Student: The target is a helix-turn-helix transcriptional regulator from Actinomycetes.

Target sequence: MERVRVVVQAADHLSMTGLITYLGSRPDVELLEGTVHAKPDVVVMAVNRLSTEVVSRLRRAAAHVGAPVVLIVDEVGESEVLTAVECRIVAILPRATVSDQLVLRSVLSAASGGGVMPPNMVAELLRHVQRLQQQVLDPEGGRDRLSAREADVLRLMADGLDTAEIAGRLSYSERTIKNVFYGITARLNLRNRPHAVAYALRKGMI

Starting minibinder: SMTVEEMEEAANRKMRIIGKLLRALKEIQRYRARVRHSSKGIRERVRARLLEITSELIITIRQLLELLRMLEAA

Structure prediction before any mutation:
């Protein structure tokens, strides 16, 4: 019979009223008022955007409280995705498409350690992590240069080997080889693996 | 043959793993900055840990994307 304890913070009156009315009607949710010092299980925050002031407030709260955040937002930029996760934002719900049921599901999921994020933002997170990994693999930072490992992978594909054969030849996992290809195509803004091979050949990189 | 419920549970698990890995990534990057003048051995172990974390993140995020696209189609 343990209810999820939720604090709602909203920038506008209509969002606040709607969220309180809906979440307050649910038997599995307990809304906390601002005068109560009990720690929430989840914070629901509705804002227009993830502004510097909102981020600062969330960072201070994360240091003291640490509750996961479900963010309802009009707009969020690609550059803000890592900041969102740093602030314990585990769900990002676009206001234009959000429903009461999606909010409740996101709150319950966040309380159990999960999250809900739009696929396009998950894809941006992936690209960001791939770029970071590529910088670690090749600290020279050459966008139009291949590491020795990357060149070896592309050469073997140009020779007609598939991912499993390349992995076996280089003593890596297939997942590592797939990540190498994905990193190359993302970094060089190429469409697919054959395009990466063709590009590297044309540029004399392999 | 995964049900919608099984896919949702799997997506939730992936999201939890991603969150933990992102926190570990931030911590190891902070540590790398602090030890940038330390021995080569320490710097190489930090680099290896970064590669482990980012590789696991990439795999797990791709799995989450696949699950989310399957759920959208269902």
């Amino acid at each position: 019979m343990e209810r999820v304890r939720v604090v709602v913070q909203a920038a506008d009156h209509l969002s606040m009223t709607g969220l309180i009315t809906y979440l307050g009607s649910r038997p599995d949710v307990e809304l906390l008022e601002g005068t109560v010092h009990a720690k929430p299980d989840v914070v629901v925050m509705a804002v227009n955007r993830l502004s510097t002031e909102v981020v600062s407030r969330l960072r201070r709260a994360a240091a003291h409280v640490g509750a996961p955040v479900v963010l309802i937002v009009d707009e969020v930029g690609e550059s803000e995705v890592l900041t969102a996760v740093e602030c314990r934002i585990v769900a990002i719900l676009p206001r234009a498409t959000v429903s009461d049921q999606l909010v409740l599901r996101s709150v319950l999921s966040a309380a159990s350690g999960g999250g809900v994020m739009p696929p396009n933002m998950v894809a941006e997170l992936l690209r960001h992590v791939q770029r970071l990994q590529q910088q670690v693999l090749d600290p020279e930072g050459g966008r139009d240069r291949l590491s020795a490992r990357e060149a070896d992978v592309l050469r073997l594909m140009a020779d007609g080997l598939d991912t499993a054969e390349i992995a076996g030849r280089l003593s890596y996992s297939e997942r590592t080889i797939k990540n190498v290809f994905y990193g190359i195509t993302a970094r060089l803004n190429l469409r697919n693996r054959p395009h990466a091979v063709a590009y590297a050949l044309r540029k004399g990189m392999i | 043959s995964m049900t919608v419920e099984e896919m949702e549970e799997a997506a939730n698990r992936k999201m939890r793993i991603i969150g933990k890995l992102l926190r570990a990534l931030k911590e190891i990057q902070r540590y790398r900055a602090r030890v940038r003048h330390s021995s080569k051995g320490i710097r190489e172990r930090v680099r290896a840990r970064l590669l482990e974390i980012t590789s696991e993140l990439i795999i797990t995020i791709r799995q989450l994307l696949e699950l989310l696209r399957m759920l959208e189609a269902a």

Tutor: Every structure and binding effect here is a model's prediction, with nothing measured.

Student: The binder's Thr54, on its second helix, touches the target's Val129, Leu132 and Gln133, hydrogen-bonding to the last. Does serine in its place weaken the interaction?

Tutor: No, the predicted interaction is essentially unaffected. Serine keeps only Gln133, hydrogen bond included, while the binder's Gln29 picks up Leu132. Threonine's methyl seems dispensable. The starting design remains our template, the best so far.

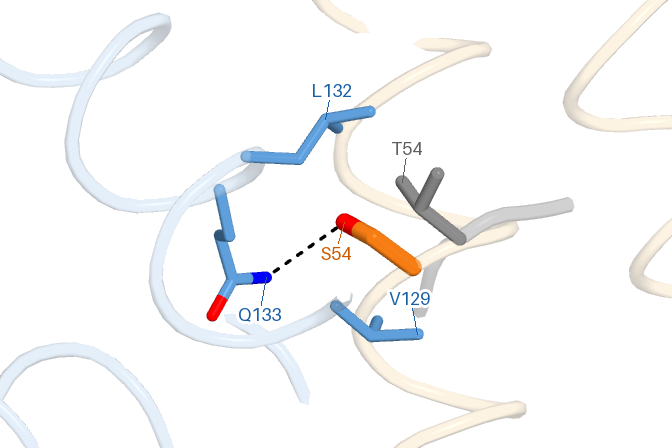
Serine in place of Thr54 near the target's Val129, Leu132 and Gln133, with the old side chain gray, the new one orange and target residues blue. Throughout, dashed lines are the polar contacts of just the one model drawn; the text counts only contacts that most of the models share.

Student: On the same helix, Ile61 rests on the target's Leu125 and Leu126. Any benefit from valine in its place?

Tutor: No predicted benefit, no harm. Valine, though smaller, reaches both leucines. The template keeps isoleucine.

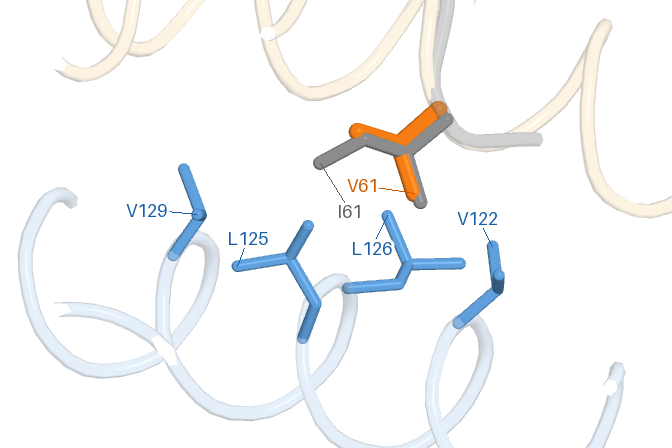
Valine in place of Ile61, with the target's Val122, Leu125, Leu126 and Val129.

Student: The binder's Leu64 touches the target's Val122. Which way does affinity move with phenylalanine in its place?

Tutor: Predicted affinity stays put, and so does the template. The binder's Met15 gains the target's Val90, but the ring itself still meets only Val122, so its bulk apparently adds little.

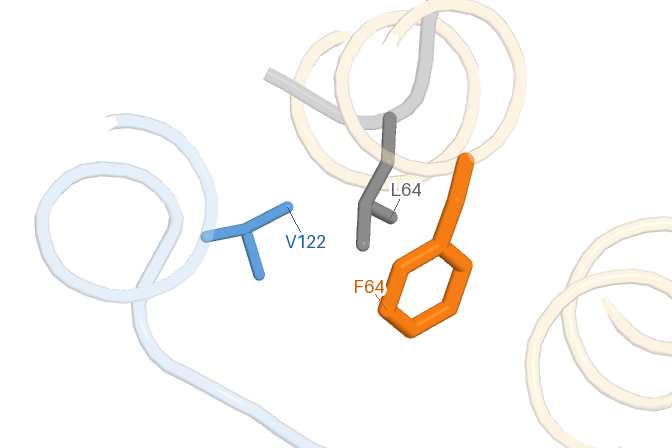
Phenylalanine in place of Leu64, beside the target's Val122.

Student: The binder's Arg47 hydrogen-bonds to the backbone of the target's Val136. Will serine in its place let the binder engage more strongly?

Tutor: No, about as strongly in the model. Serine only grazes Val136, and the binder's Leu51 trades that residue for the target's Gln133, Tyr172 and Thr176. Those contacts may offset the lost bond. Arginine stays.

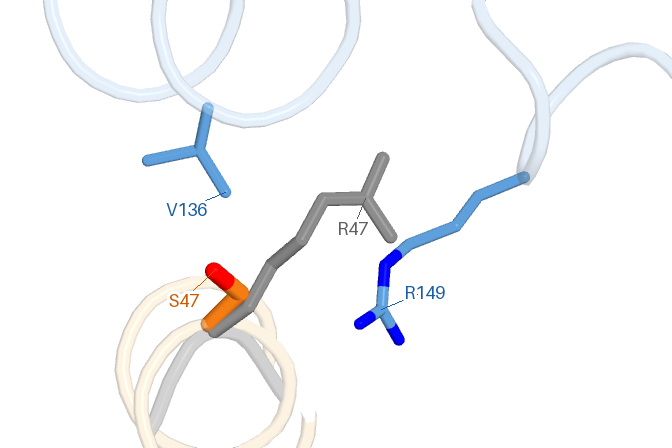
Serine in place of Arg47 near the target's Val136 and Arg149, with the old binder overlaid on the new pose.

Student: The binder's Ser55 hydrogen-bonds to the target's Gln133. Does glutamine in its place weaken the interaction?

Tutor: No, the computed interaction hardly changes. The longer amide bonds to the same partner, suggesting either polar group serves. The template keeps serine.

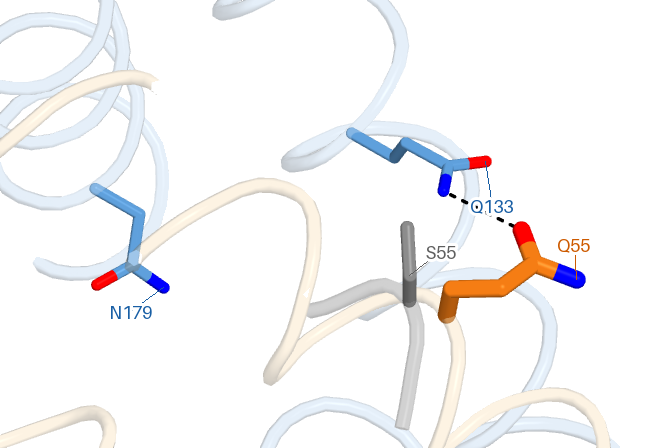
Glutamine in place of Ser55, with the target's Gln133 and Asn179.

Student: On the binder's first helix, Gln29 just brushes the target's Leu132. Any benefit from arginine in its place?

Tutor: None predicted, and no harm. Arginine also skims Leu132, which offers its charge no partner. The binder's Leu25 and Lys26 lose packing against the target's Leu132 and Glu86 respectively, without evident cost. Glutamine stays.

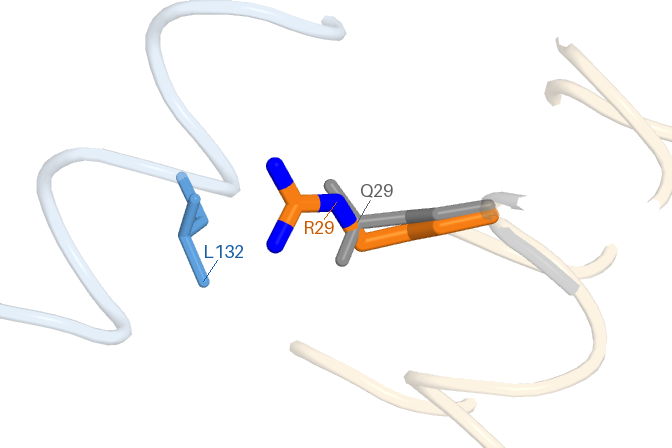
Arginine in place of Gln29 near the target's Leu132, with the old binder overlaid on the new pose.

Student: The next mutant has aspartate in place of Asn12, which touches the target's Gly114, and glutamine in place of Leu68, which touches its Pro119 and Val122. Which direction does affinity move?

Tutor: Upward in the prediction, making this the template. Asp12 hydrogen-bonds to the target's Ser109, and Gln68 bonds to its Met117 backbone while retaining Pro119. The binder's Arg16 takes over the target's Gly114, though Lys26 loses its contact and salt bridge with the target's Glu86. Polar anchors around this loop plausibly help, but neither swap can be credited alone.

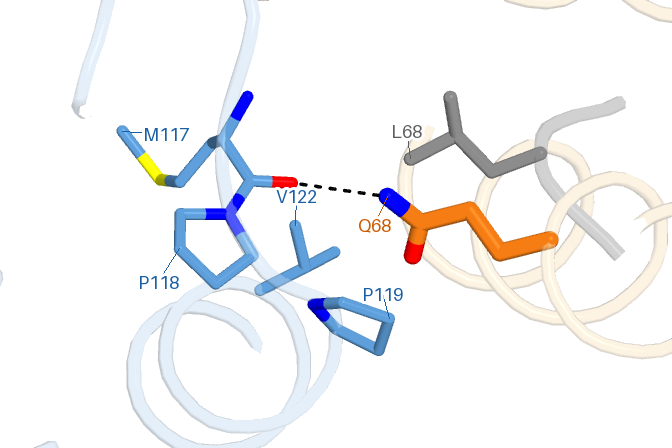
Glutamine in place of Leu68, with the target's Met117, Pro118, Pro119 and Val122.

Student: In this template, Leu22 on the first helix touches the target's Leu125. Will phenylalanine in its place strengthen engagement?

Tutor: No, modelled binding is about as strong. The ring spans the target's Val85, Leu125 and Val129, and the contacts don't explain why that brings no gain. Leucine stays.

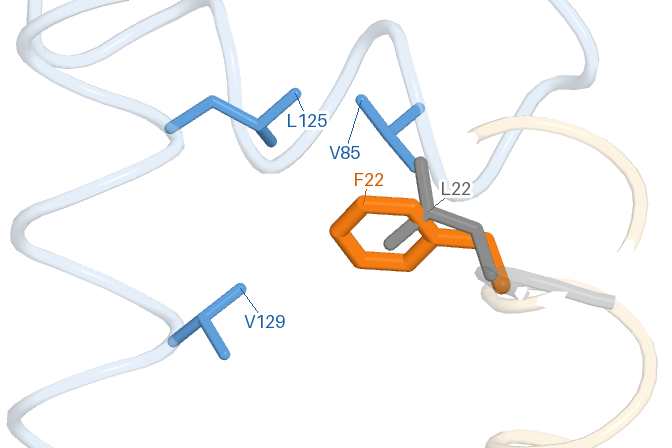
Phenylalanine in place of Leu22, with the target's Val85, Leu125 and Val129.

Student: The binder's Ile61 still lies against the target's Leu125 and Leu126. Does leucine in its place weaken the interaction?

Tutor: No, it is predicted to be much the same. Leucine keeps both contacts, as valine did, so nonpolar character may matter more than branching. The template is unchanged.

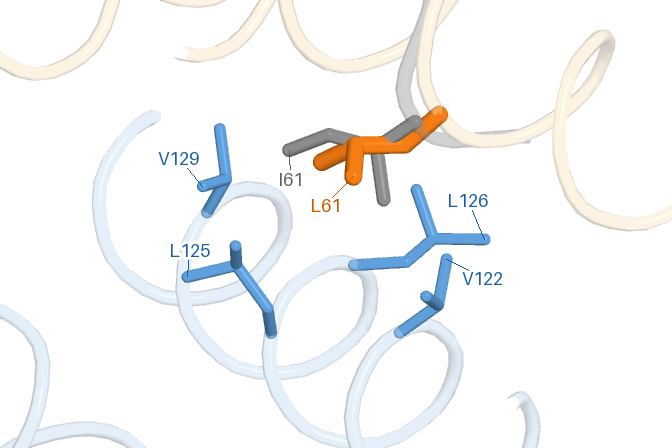
Leucine in place of Ile61, with the target's Val122, Leu125, Leu126 and Val129.

Student: Next door, Arg62 leans on the target's Leu126. Any benefit from glutamine in its place?

Tutor: Neither benefit nor harm is expected. Glutamine leans there too, so the contact probably uses the side chain's carbon stem and needs no charge. Arginine stays.

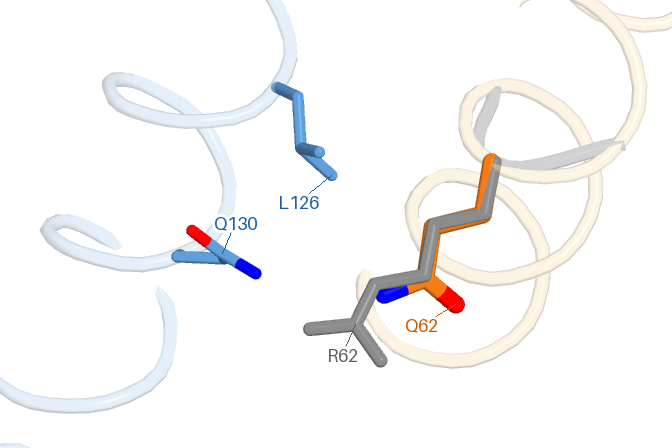
Glutamine in place of Arg62 near the target's Leu126 and Gln130, with the old binder overlaid on the new pose.

Student: The binder's Thr54 touches the target's Val129, Leu132 and Gln133, bonding to that glutamine. Its Gln68 bonds to the target's Met117 backbone and touches Pro119. Where does affinity go with methionine in place of Thr54 and tryptophan in place of Gln68?

Tutor: Far downward, by prediction, so both swaps are dropped. Met54 adds the target's Val136, Trp68 scarcely reaches Pro119, and both hydrogen bonds vanish. The binder's Asp12, Leu25 and Leu65 also lose the target's Ser109, Leu132 and Ala123, respectively. Extra bulk may unseat the binder, though either swap could be responsible.

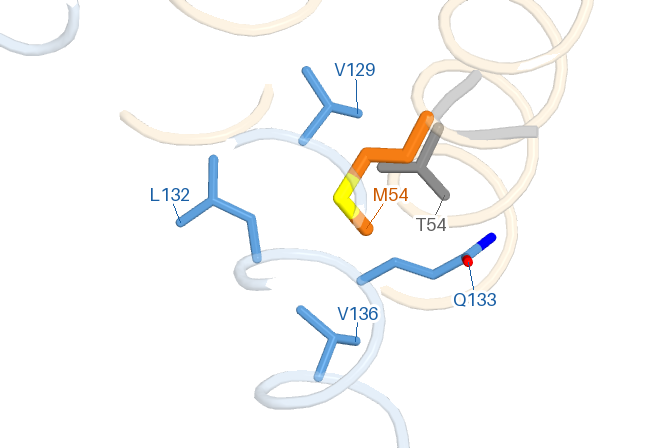
Methionine in place of Thr54, with the target's Val129, Leu132, Gln133 and Val136.

Student: The binder's Leu22 touches the target's Leu125, and its Arg47 touches the target's Val136 and bonds to the backbone there. Will aspartate in place of Leu22, with tyrosine in place of Arg47, strengthen engagement?

Tutor: No, predicted engagement is far weaker, and the template stands. The mutant has no reliable pose to read contacts from. Burying a charge against nonpolar residues is costly, so I suspect Asp22, but tyrosine may contribute.

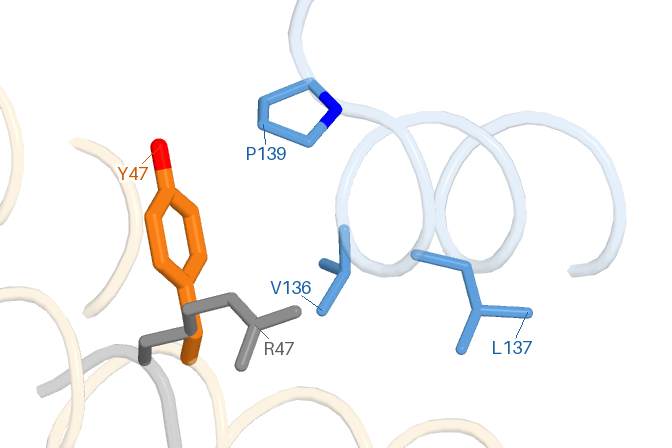
Tyrosine in place of Arg47, with the target's Val136, Leu137 and Pro139.

Student: The template's Lys26, on the first helix, now has no lasting target contact. Does phenylalanine in its place weaken the interaction?

Tutor: No, the predicted interaction tightens, and this becomes the template. Phe26 settles against the target's Val85 and Glu86. The ring likely covers surface that the flexible lysine left unused.

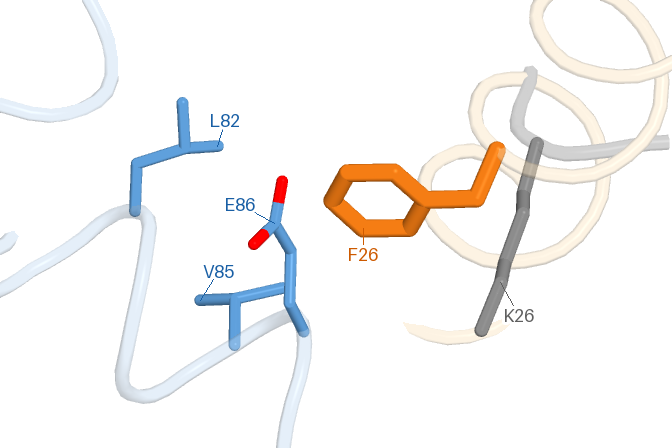
Phenylalanine in place of Lys26, with the target's Leu82, Val85 and Glu86.

Student: With Phe26 present, any benefit from leucine in place of Ile61, which touches the target's Leu125 and Leu126?

Tutor: No benefit and no harm in the model. The same contacts persist, suggesting an even exchange, and isoleucine stays.

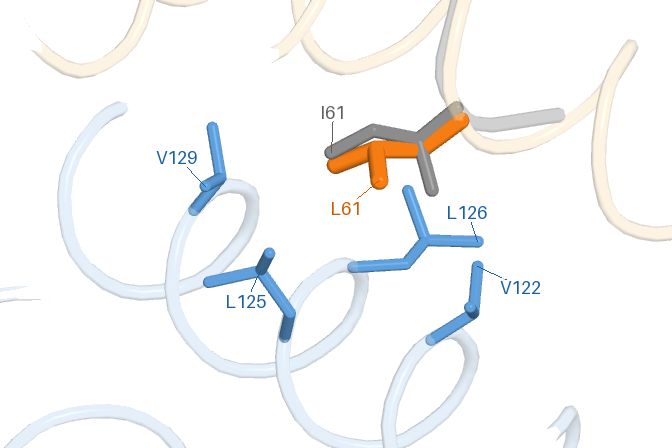
Leucine in place of Ile61, among the target's Val122, Leu125, Leu126 and Val129.

Student: The binder's Arg47 still touches the target's Val136 and bonds to its backbone. Which way does affinity move with lysine in its place?

Tutor: Nowhere, according to the prediction. Lysine keeps the contact without the hydrogen bond. As with serine, that bond looks expendable. The template keeps arginine.

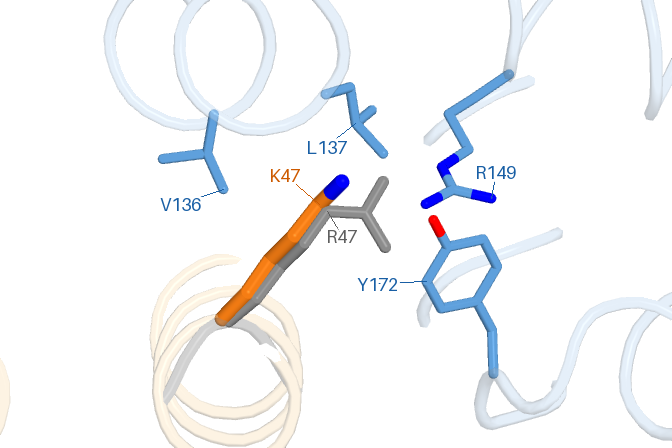
Lysine in place of Arg47 near the target's Val136, Leu137, Arg149 and Tyr172, with the old binder overlaid on the new pose.

Student: The binder's Leu22 now touches the target's Val85 and Leu125. Will phenylalanine in its place strengthen engagement in this template?

Tutor: Yes, stronger engagement is predicted, and the mutant becomes the template. The ring adds the target's Val129, and the binder's Ile61 gains the target's Val122. Phe22 made the same contacts when it was neutral, but Phe26 has since arrived one helical turn away. Perhaps the rings support each other over the target's Val85.

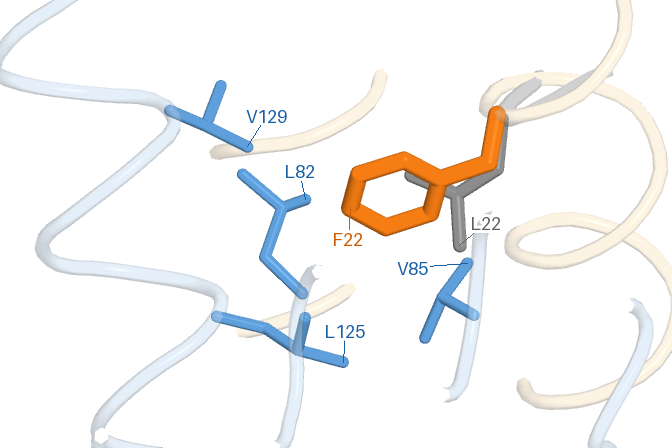
Phenylalanine in place of Leu22, with the target's Leu82, Val85, Leu125 and Val129.

Student: So the binder's Ile61 touches the target's Val122, Leu125 and Leu126. Does leucine in its place weaken the interaction now?

Tutor: No, the modelled interaction is essentially unaffected. Leucine lets go of Val122 but holds both target leucines, which seem to be enough. Isoleucine stays.

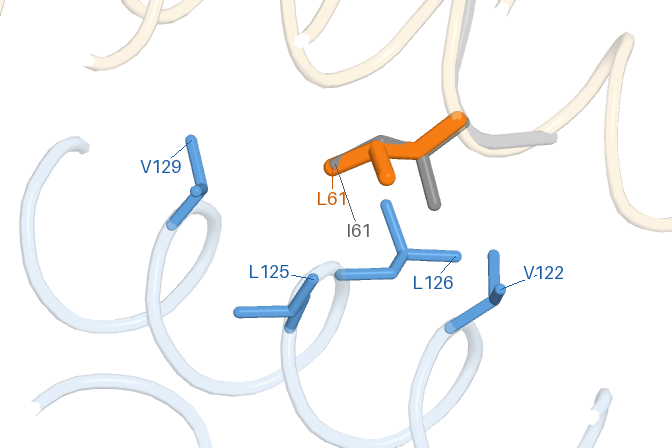
Leucine in place of Ile61, beside the target's Val122, Leu125, Leu126 and Val129.

Student: The binder's Gly19, on the first helix, makes no consistent target contact. Any benefit from asparagine in its place?

Tutor: Yes, a predicted benefit, and the swap is kept. Asn19 touches the target's Val90 and hydrogen-bonds to the backbone of its Gly113 and Gly114. Glycine-rich loops leave backbone groups accessible, which probably suits a short amide.

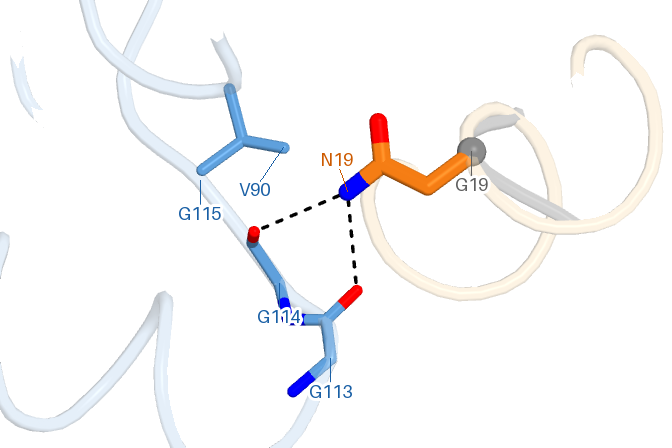
Asparagine in place of Gly19, with the target's Val90, Gly113, Gly114 and Gly115.

Student: Which design is best overall?

Tutor: That mutant, carrying Asp12, Asn19, Phe22, Phe26 and Gln68. It is predicted to bind far better than the start, with a confidently modelled interface.

Final sequence: SMTVEEMEEAADRKMRIINKLFRALFEIQRYRARVRHSSKGIRERVRARLLEITSELIITIRQLLELQRMLEAA

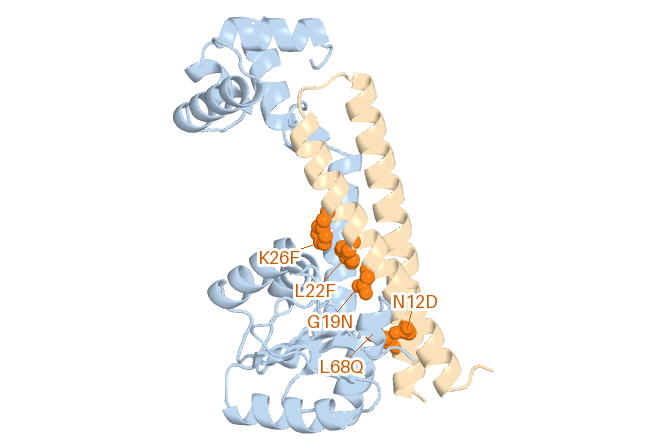
The whole final complex, with the target pale blue, the binder pale orange and side chains that differ from the start as orange spheres.

Student: What does this target want from a binder?

Tutor: The predictions favor a nonpolar core with polar anchors. The binder's Leu50, Leu51, Leu57, Ile58, Ile61, Leu64 and Leu65 line the target helix running through Val122 to Leu137, with small hydroxyl side chains at 54 and 55 bonding to its Gln133. Conservative swaps along this stretch change little.

The gains come from phenylalanines at binder positions 26 and 22, over the target's patch around Val85, and from hydrogen bonds in and beside its glycine-rich loop. Those use the binder's Asn19 and, judged only as a pair, Asp12 and Gln68.

The predictions argue against bulky replacements at binder positions 54 and 68 together, and against aspartate at 22 combined with tyrosine at 47. They favor keeping 22 nonpolar and preserving the polar anchors.